User: A leucine on a loop of this bacterial nucleotidase lies among the residues that a designed nanobody covers. How does the binder meet it?

Target: MRLGIDIGKVIINGPAHPEGGDTAFFTGDTARMLRTPAMPGSFEAIARLVALFDGRVWLVSKCGERVRRRTVEWLGHHDFAGRTGIPPDRVRFCRRRPDKAIHCAELGLTHFVDDTLEVHEALRGLVPHLYLFGPQAAVPAWTRHTPVWTDVEEAVTATFAGTPAGRDR

Starting nanobody: EVQLVESGGGLVQPGGSLTLSCAASGFTFSTYAMAWYRQAPGKKRELVAAISDIGHPAYMDSVKGRFTISRDNAKNSVYLQMNSLRAEDTAVYYCARLGNLNDPDRSWGQGTLVTVSS

Computed backbone of the complex, before any changes:
């Protein structure tokens, strides 16, 4: 089994930045950008999931080059690799939504966590276990809503221990 | 037993077209995503295109706009239409069944050779 995780609003909590939310991450100076908080419980949950997946965990993010550089710098500053066990060479960046689908297929991902319904629509029927992260206005029946990291861990763990995997609940 | 049987490979000139077919049996075809991979001599097997169980295609950049993946659930078949073929498309092409909720592992066909040569 192989897990993919989005970065923006799943790990990096830009909206929660006390000094201007997303603006501080995308356009603030480096010091302000680096003070962007992590999504609550994300590093700890991801570290446990890395153990559960025997290290087979990747990050997959859609962004432009400037945001890519900031994201890499933020992950380094917070010691994401040391704290979670995901090395930098397992971080994938792409430019467009369709590119996430081909990366998921290429990596053989069985599980994917992303806060964007449009990404879930692109992955439907391609990735068996989809987890729609964070607050959502509407949740389709074919994906599982996981508002916070404890929900992600519970839902993902249920697919391992001989528990029959439900389709989209 | 899962069986994937590719056909339609052959010799074609640059700029030409071929259609690859994969006949599937031994599993519930409509509940699996399917893909085409290729392996050139001395290289690793690489993904070419994938199609979800609900028919959503995805393509690697090297083939986007030239290749079209499709499926026919009534015939348990997946296809790859290859247009504007180039020498670098020369490879053995493999049909694959991607993992799903019940079986996370990939299954492979035996491959069909495509040679693009003038």
């Amino acid at each position: 089994m192989r897990l993919g995780i989005d970065i923006g609003k799943v790990i990096i909590n830009g909206p929660a930045h006390p000094e201007g939310g997303d603006t501080a991450f995308f356009t603030g100076d480096t010091a302000r950008m680096l003070r962007t908080p992590a999504m609550p419980g994300s590093f700890e949950a991801i570290a446990r999931l890395v153990a559960l997946f025997d290290g087979r965990v990747w990050l997959v993010s859609k962004c432009g080059e400037r945001v890519r550089r900031r994201t890499v710098e933020w992950l380094g500053h917070h010691d994401f690799a040391g704290r979670t066990g995901i090395p930098p060479d397992r971080v994938r960046f792409c430019r467009r939504r369709p590119d996430k689908a081909i990366h998921c297929a290429e990596l053989g991902l069985t599980h994917f966590v992303d806060d964007t319904l449009e990404v879930h629509e692109a992955l439907r029927g391609l990735v068996p276990h989809l987890y729609l992260f964070g607050p959502q206005a509407a949740v389709p029946a074919w994906t599982r809503h996981t508002p916070v990291w404890t929900d992600v861990e519970e839902a993902v763990t249920a697919t391992f221990a001989g528990t029959p995997a439900g389709r989209d609940r | 037993e899962v069986q994937l049987v590719e056909s339609g490979g052959g010799l074609v000139q640059p700029g030409g077209s071929l259609t690859l077919s994969c006949a599937a049996s031994g599993f519930t075809f409509s509940t699996y995503a399917m893909a085409w991979y290729r392996q050139a001599p001395g290289k690793k097997r690489e993904l070419v295109a994938a199609i979800s169980d609900i028919g959503h295609p995805a393509y690697m950049d090297s083939v986007k706009g030239r290749f079209t993946i499709s499926r026919d659930n009534a015939k348990n078949s997946v296809y790859l239409q290859m247009n504007s073929l180039r020498a670098e498309d020369t490879a053995v092409y493999y049909c694959a069944r991607l993992g799903n909720l019940n079986d996370p592992d990939r299954s492979w066909g035996q491959g069909t050779l495509v040679t693009v040569s003038s």

Reply: That leucine is target L126, and binder A33 in CDR1 and S52 in CDR2 rest against it. Binder D53 forms a backbone hydrogen bond with neighbouring target G125. The binder's framework L47 lies on target helix residues I102, A105 and E106, while its CDR3 reaches target P128 and H129. Numbering runs sequentially along each chain, without an antibody scheme. All structures and binding effects here are computed, not measured.

User: The first step is the binder replacement R106Y. What happens?

Reply: It is predicted to weaken binding greatly. Binder R106, in CDR3, only grazes target A105, E106 and G108, yet with tyrosine no reliable complex emerges. Losing a positive charge near target E106 may matter, but such faint contacts explain little.

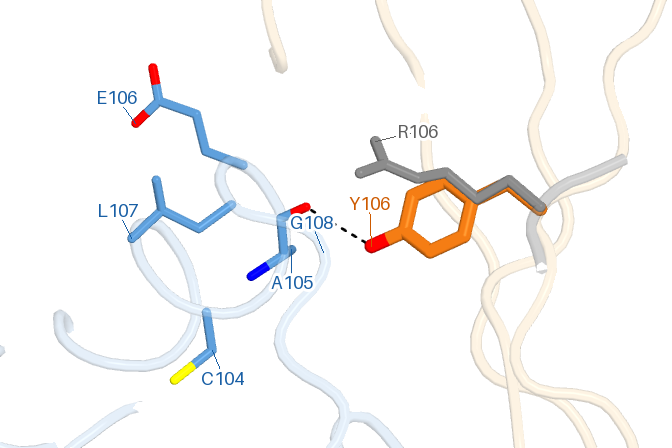
R106Y near target A105, E106 and G108, with the old side chain gray, the new one orange and target residues blue. The close-ups each come from a single predicted structure, whose polar contacts are dashed; the text follows the consensus of the predictions, so the two can differ.

User: What about A50Q with Y59R?

Reply: Predicted affinity falls sharply. Both CDR2 residues originally brush target I102, and A50 also borders target A105 and L126. The variant cannot be placed with confidence. Glutamine may be too long for that space, though either replacement could be responsible.

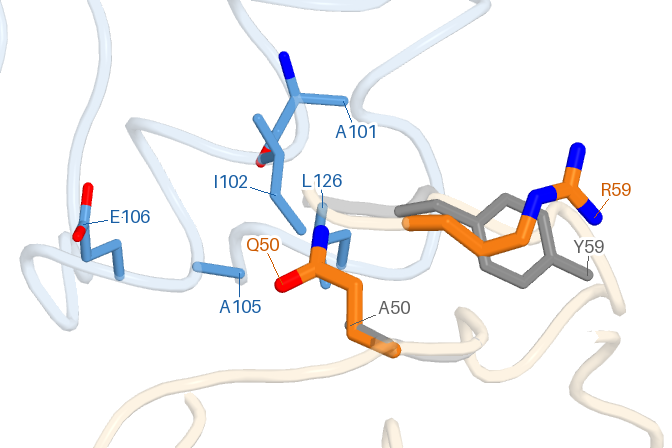
A50Q and Y59R laid onto the earlier pose, near target I102, A105 and L126.

User: And A33M with S52Q?

Reply: This pair is predicted to bind far worse. Both original residues touch target L126, and the serine hydrogen-bonds to the backbone of target R124. With the longer side chains the binding geometry becomes uncertain, perhaps because they crowd this loop.

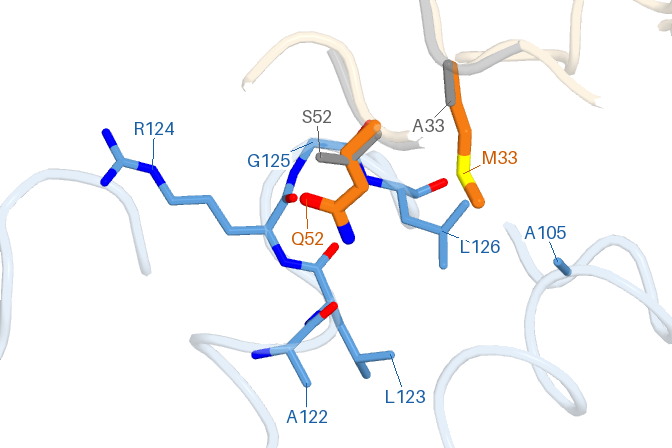
A33M and S52Q laid onto the earlier pose, beside target R124, G125 and L126.

User: How do L98F and N100D fare in CDR3?

Reply: They are predicted to impair binding severely. Binder L98 and N100 only skim target L126 and P128, respectively, and the variant has no dependable placement. Added bulk or negative charge could be at fault, but the contacts do not say.

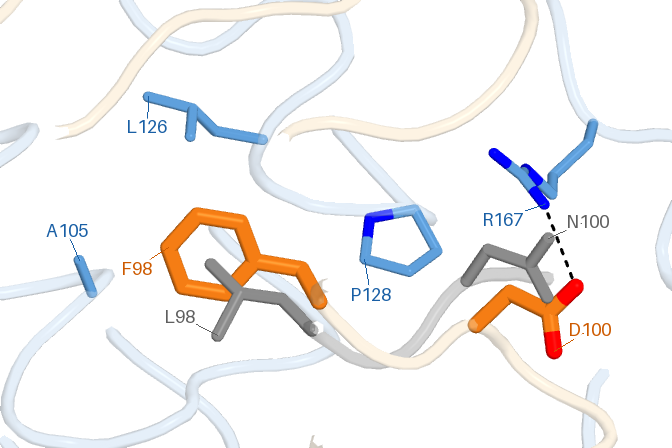
L98F and N100D with target A105, L126 and P128.

User: What does L101R do?

Reply: Predicted affinity rises substantially, making this the running best. Leucine simply rests on target P128 and H129. Arginine keeps that packing and adds hydrogen bonds to the P128 backbone and to H129, so a long chain with a donor tip seems to suit this spot. Elsewhere, binder Y37 bonds to the backbone of target A105 and binder P104 meets target M1, while binder H56 and M60 lose contacts.

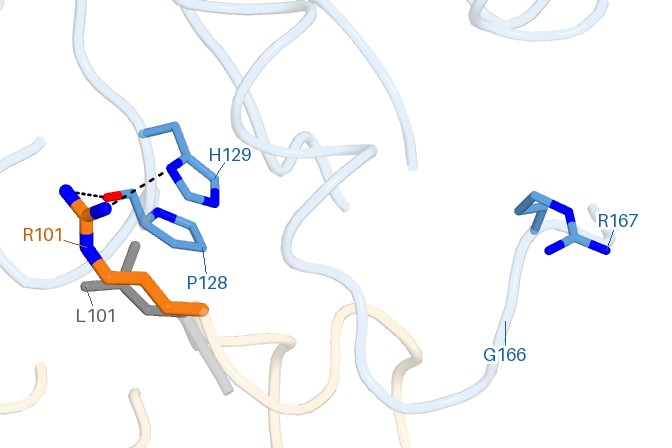
L101R beside target P128 and H129.

User: From there, what about S52T with R101P?

Reply: A large drop in affinity is predicted. Binder S52 lies against target G125 and L126, and binder R101 bonds to target P128 and H129, but the variant finds no convincing fit. Proline cannot donate those hydrogen bonds, and threonine's branch may crowd the loop.

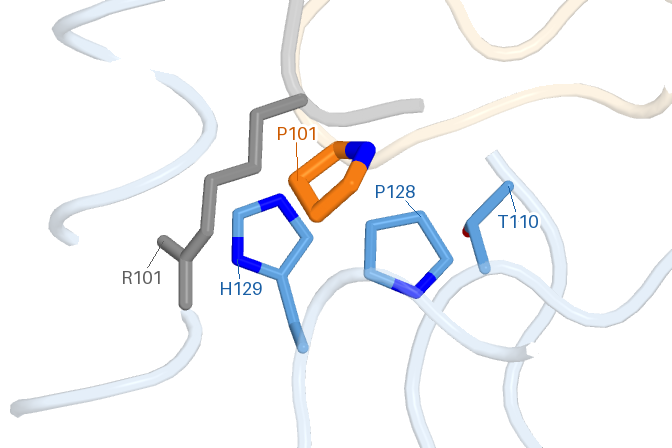
R101P laid onto the earlier pose, near target T110, P128 and H129.

User: And I54V with R101K?

Reply: The pair is predicted to weaken binding. Lysine keeps the charge and the packing on target P128 and H129 but loses the hydrogen bonds, suggesting that charge alone is insufficient. Valine also scarcely reaches target R124, where isoleucine packs, so both may contribute.

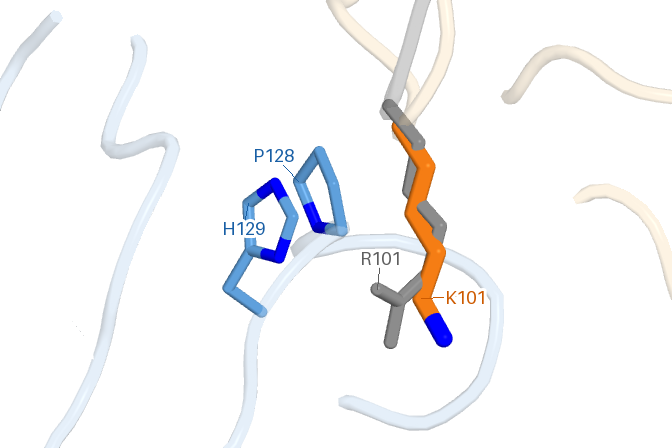
R101K beside target P128 and H129.

User: What comes of N100W with P104V?

Reply: Binding is predicted to be much worse. Binder N100 hardly meets target P128, while binder P104 sits on target M1. The variant's position is unresolved; a bulky indole or the loss of proline's rigidity might disturb CDR3.

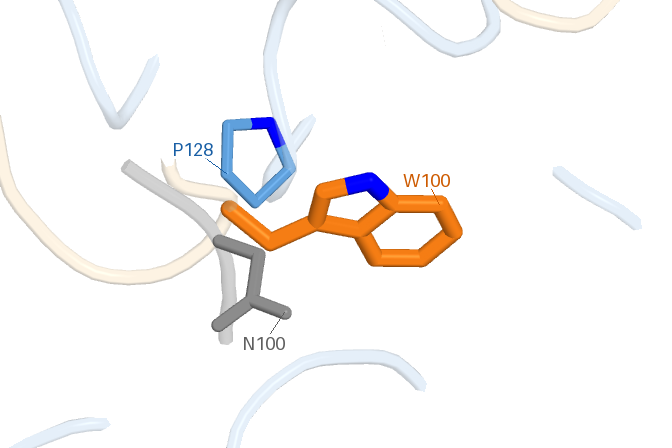
N100W near target P128.

User: What about A33D alone?

Reply: It is predicted to impair binding heavily. Alanine's methyl group lies against target L126, and with aspartate there is no trustworthy arrangement. Burying a charge against that leucine is probably costly.

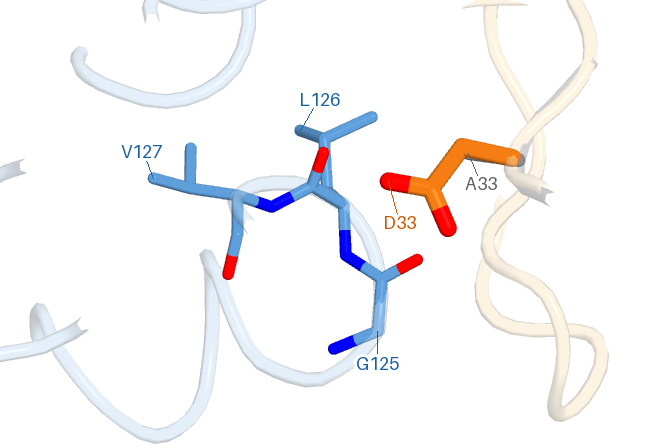
A33D laid onto the earlier pose, by target G125, L126 and V127.

User: How does a step with D53T and P104T turn out?

Reply: It is predicted to strengthen binding, and both replacements join R101 in the running best. Binder T53 keeps aspartate's backbone bond and packing with target G125, without the charge. Binder position 104 moves from target M1 to T110, and binder M60 settles on target I102 and E106. The bonds from binder Y37 to target A105 and binder R101 to target H129 disappear, but so does a close approach between like charges, binder R106 and target R2. Neither replacement can be credited separately.

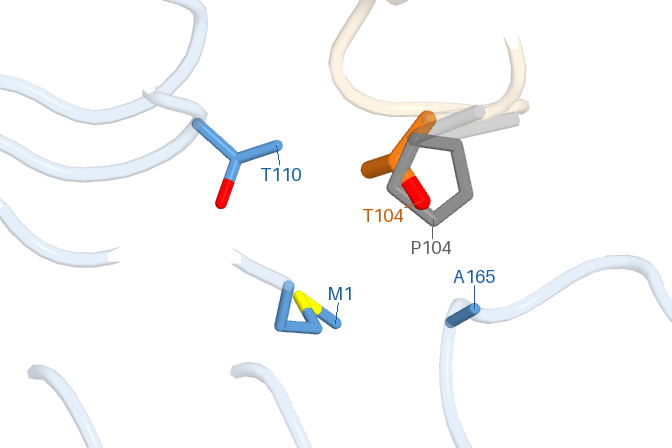
P104T with target M1 and T110.

User: What does A33T do on that background?

Reply: Predicted affinity falls steeply. Alanine packs against target L126, whereas the threonine variant has no well-defined placement. Threonine is uncharged and only modestly larger, which suggests very little spare room.

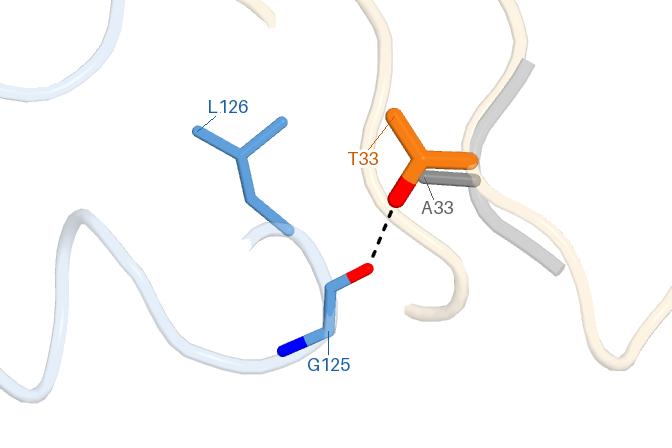
A33T beside target G125 and L126.

User: And G99P with T104P?

Reply: Together they are predicted to improve binding, giving a new running best. Binder G99 merely brushes target P128, while P99 lies on target G108 and T110. Restored binder P104 trades target T110 for M1. Binder Y37 regains its bond to target A105, binder L98 packs there too, and binder L47 adds a backbone bond to target E106, although binder A58 and M60 lose helix contacts. The prolines may hold CDR3 in a favorable shape.

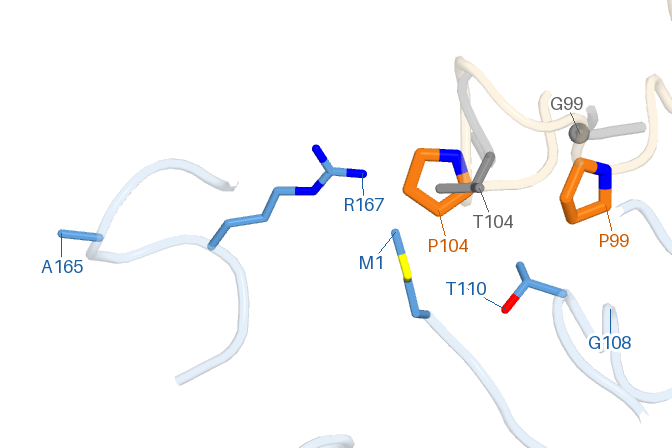
G99P and T104P with target M1, G108 and T110.

User: What if P99G is combined with R101P?

Reply: That variant is predicted to bind far worse. Glycine gives up target G108 and T110 and finds no lasting contact. The new proline touches target P128 but lacks arginine's hydrogen bonds. Binder Y37, L47 and L98 lose helix interactions, and new bonds from CDR2 apparently fail to compensate.

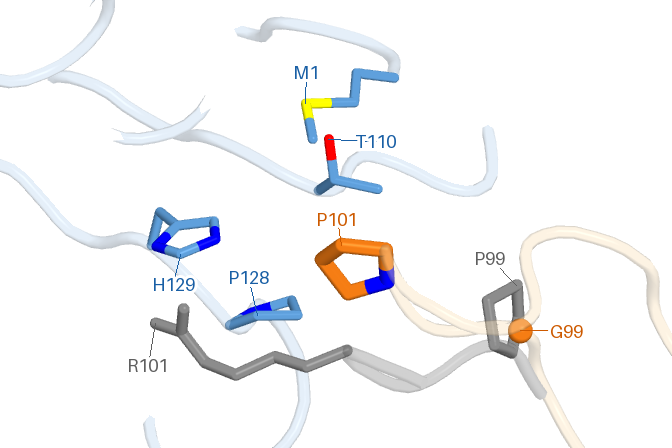
P99G and R101P near target T110, P128 and H129, with the old binder laid onto the new pose.

User: How about A33V with I54V?

Reply: They are predicted to weaken binding drastically. The original residues rest on target L126 and R124, respectively, and the variant yields no credible complex. Crowding at binder position 33 would fit the earlier replacements there, though this step does not isolate it.

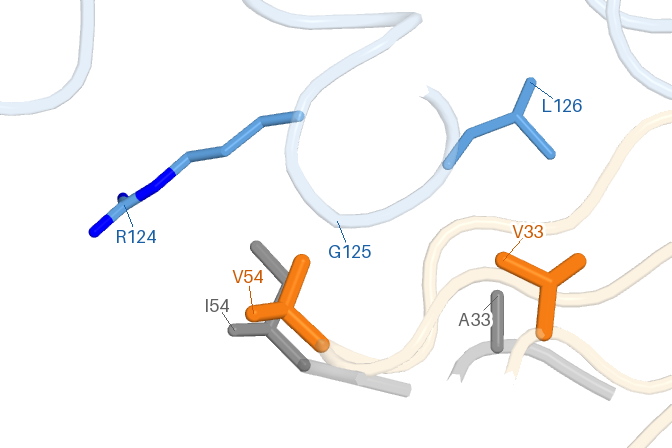
A33V and I54V with target R124, G125 and L126.

User: And S52N with R106Y?

Reply: Predicted affinity falls. Asparagine exchanges serine's packing on target G125 and L126 for hydrogen bonds to the backbone of target E121 and A122. The binder shifts, and its T53 loses the bond to target G125. Tyrosine only skims target A105 and G108, whereas arginine in the running best bonds to the backbone of target E106. The new bonds may come at the price of poorer seating.

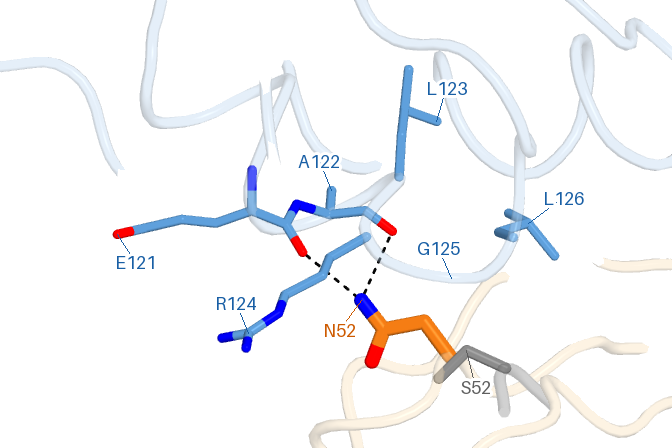
S52N near target E121, A122, G125 and L126.

User: What does P99H do alone?

Reply: It is predicted to impair binding greatly. Histidine retains proline's contacts with target G108 and T110, reaches target L109 and P128, and bonds to the G108 and L109 backbone. However, binder Y37 and L47 lose their hydrogen bonds to the target helix. A richer local fit seems to cost more elsewhere than it gains.

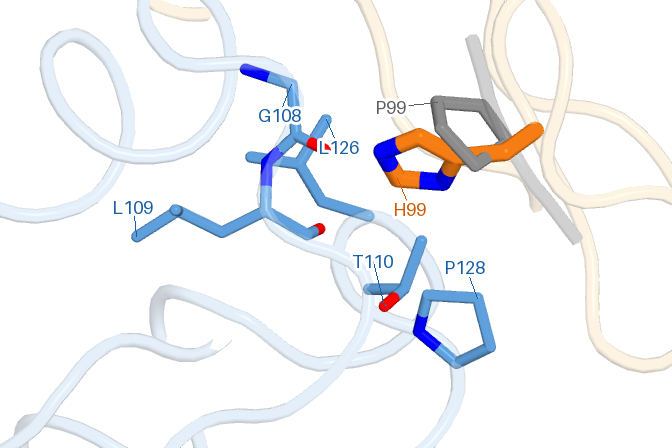
P99H among target G108, L109, T110 and P128.

User: What about Y59G with P99F?

Reply: Predicted affinity drops a long way. Binder position 59 hardly touches target I102 either way. Phenylalanine extends proline's packing to target L109 and P128, but binder L47 and R106 lose their bonds to target E106, and binder L98 leaves target A105. The ring may displace CDR3, and glycine may loosen CDR2.

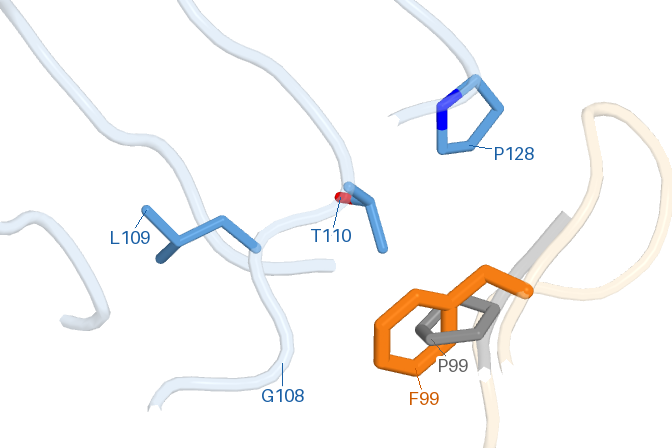
P99F among target G108, L109, T110 and P128.

User: And T53S with P99Q?

Reply: This combination is predicted to bind worse. Serine preserves the backbone bond to target G125 and swaps packing for another hydrogen bond there. Glutamine keeps proline's packing partners and bonds to the backbone of target G108 and L109. Binder Y37, L47 and L98 again lose helix interactions, which may outweigh those additions.

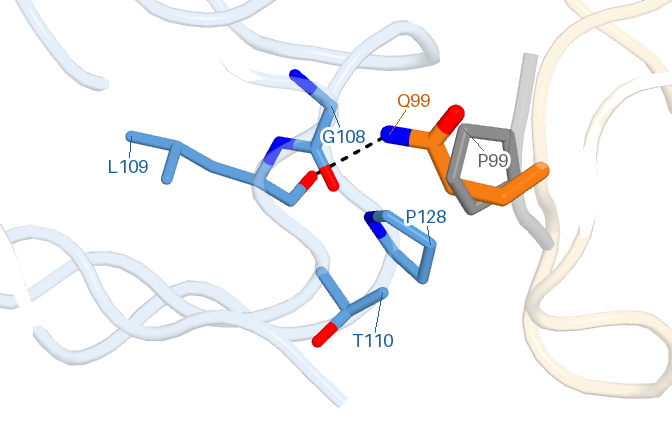
P99Q near target G108, L109 and T110.

User: Which design comes out best overall?

Reply: The one from the G99P and T104P step. It differs from the start by D53T, G99P and L101R, is predicted to bind far better, and has a confidently modelled interface.

Its sequence: EVQLVESGGGLVQPGGSLTLSCAASGFTFSTYAMAWYRQAPGKKRELVAAISTIGHPAYMDSVKGRFTISRDNAKNSVYLQMNSLRAEDTAVYYCARLPNRNDPDRSWGQGTLVTVSS

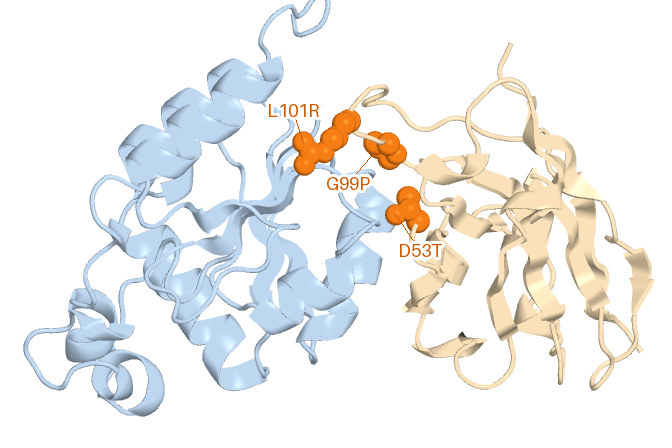
The whole final complex, with the target pale blue, the binder pale orange and side chains that differ from the start as orange spheres.

User: So what does this target want from a binder?

Reply: The predictions favor small side chains against target G125 and L126: alanine at binder position 33 and, less certainly, serine at 52. Beside them, binder T53 holds the backbone of target G125 and binder I54 covers target R124. At target P128 and H129, they favor arginine at binder position 101, which both packs and donates hydrogen bonds; it is the only improvement traced to a single replacement.

They also favor a compact, rigid proline at binder position 99 against target G108 and T110, with binder P104 on target M1. Binder Y37, L47, L98 and R106 engage the target helix around A105 and E106 through nonpolar packing and hydrogen bonds involving the backbone.

The predictions argue against charge or extra bulk at binder position 33, tyrosine at 106, and larger side chains at 99, where added local contacts repeatedly accompany lost bonds to the helix and weaker predicted binding.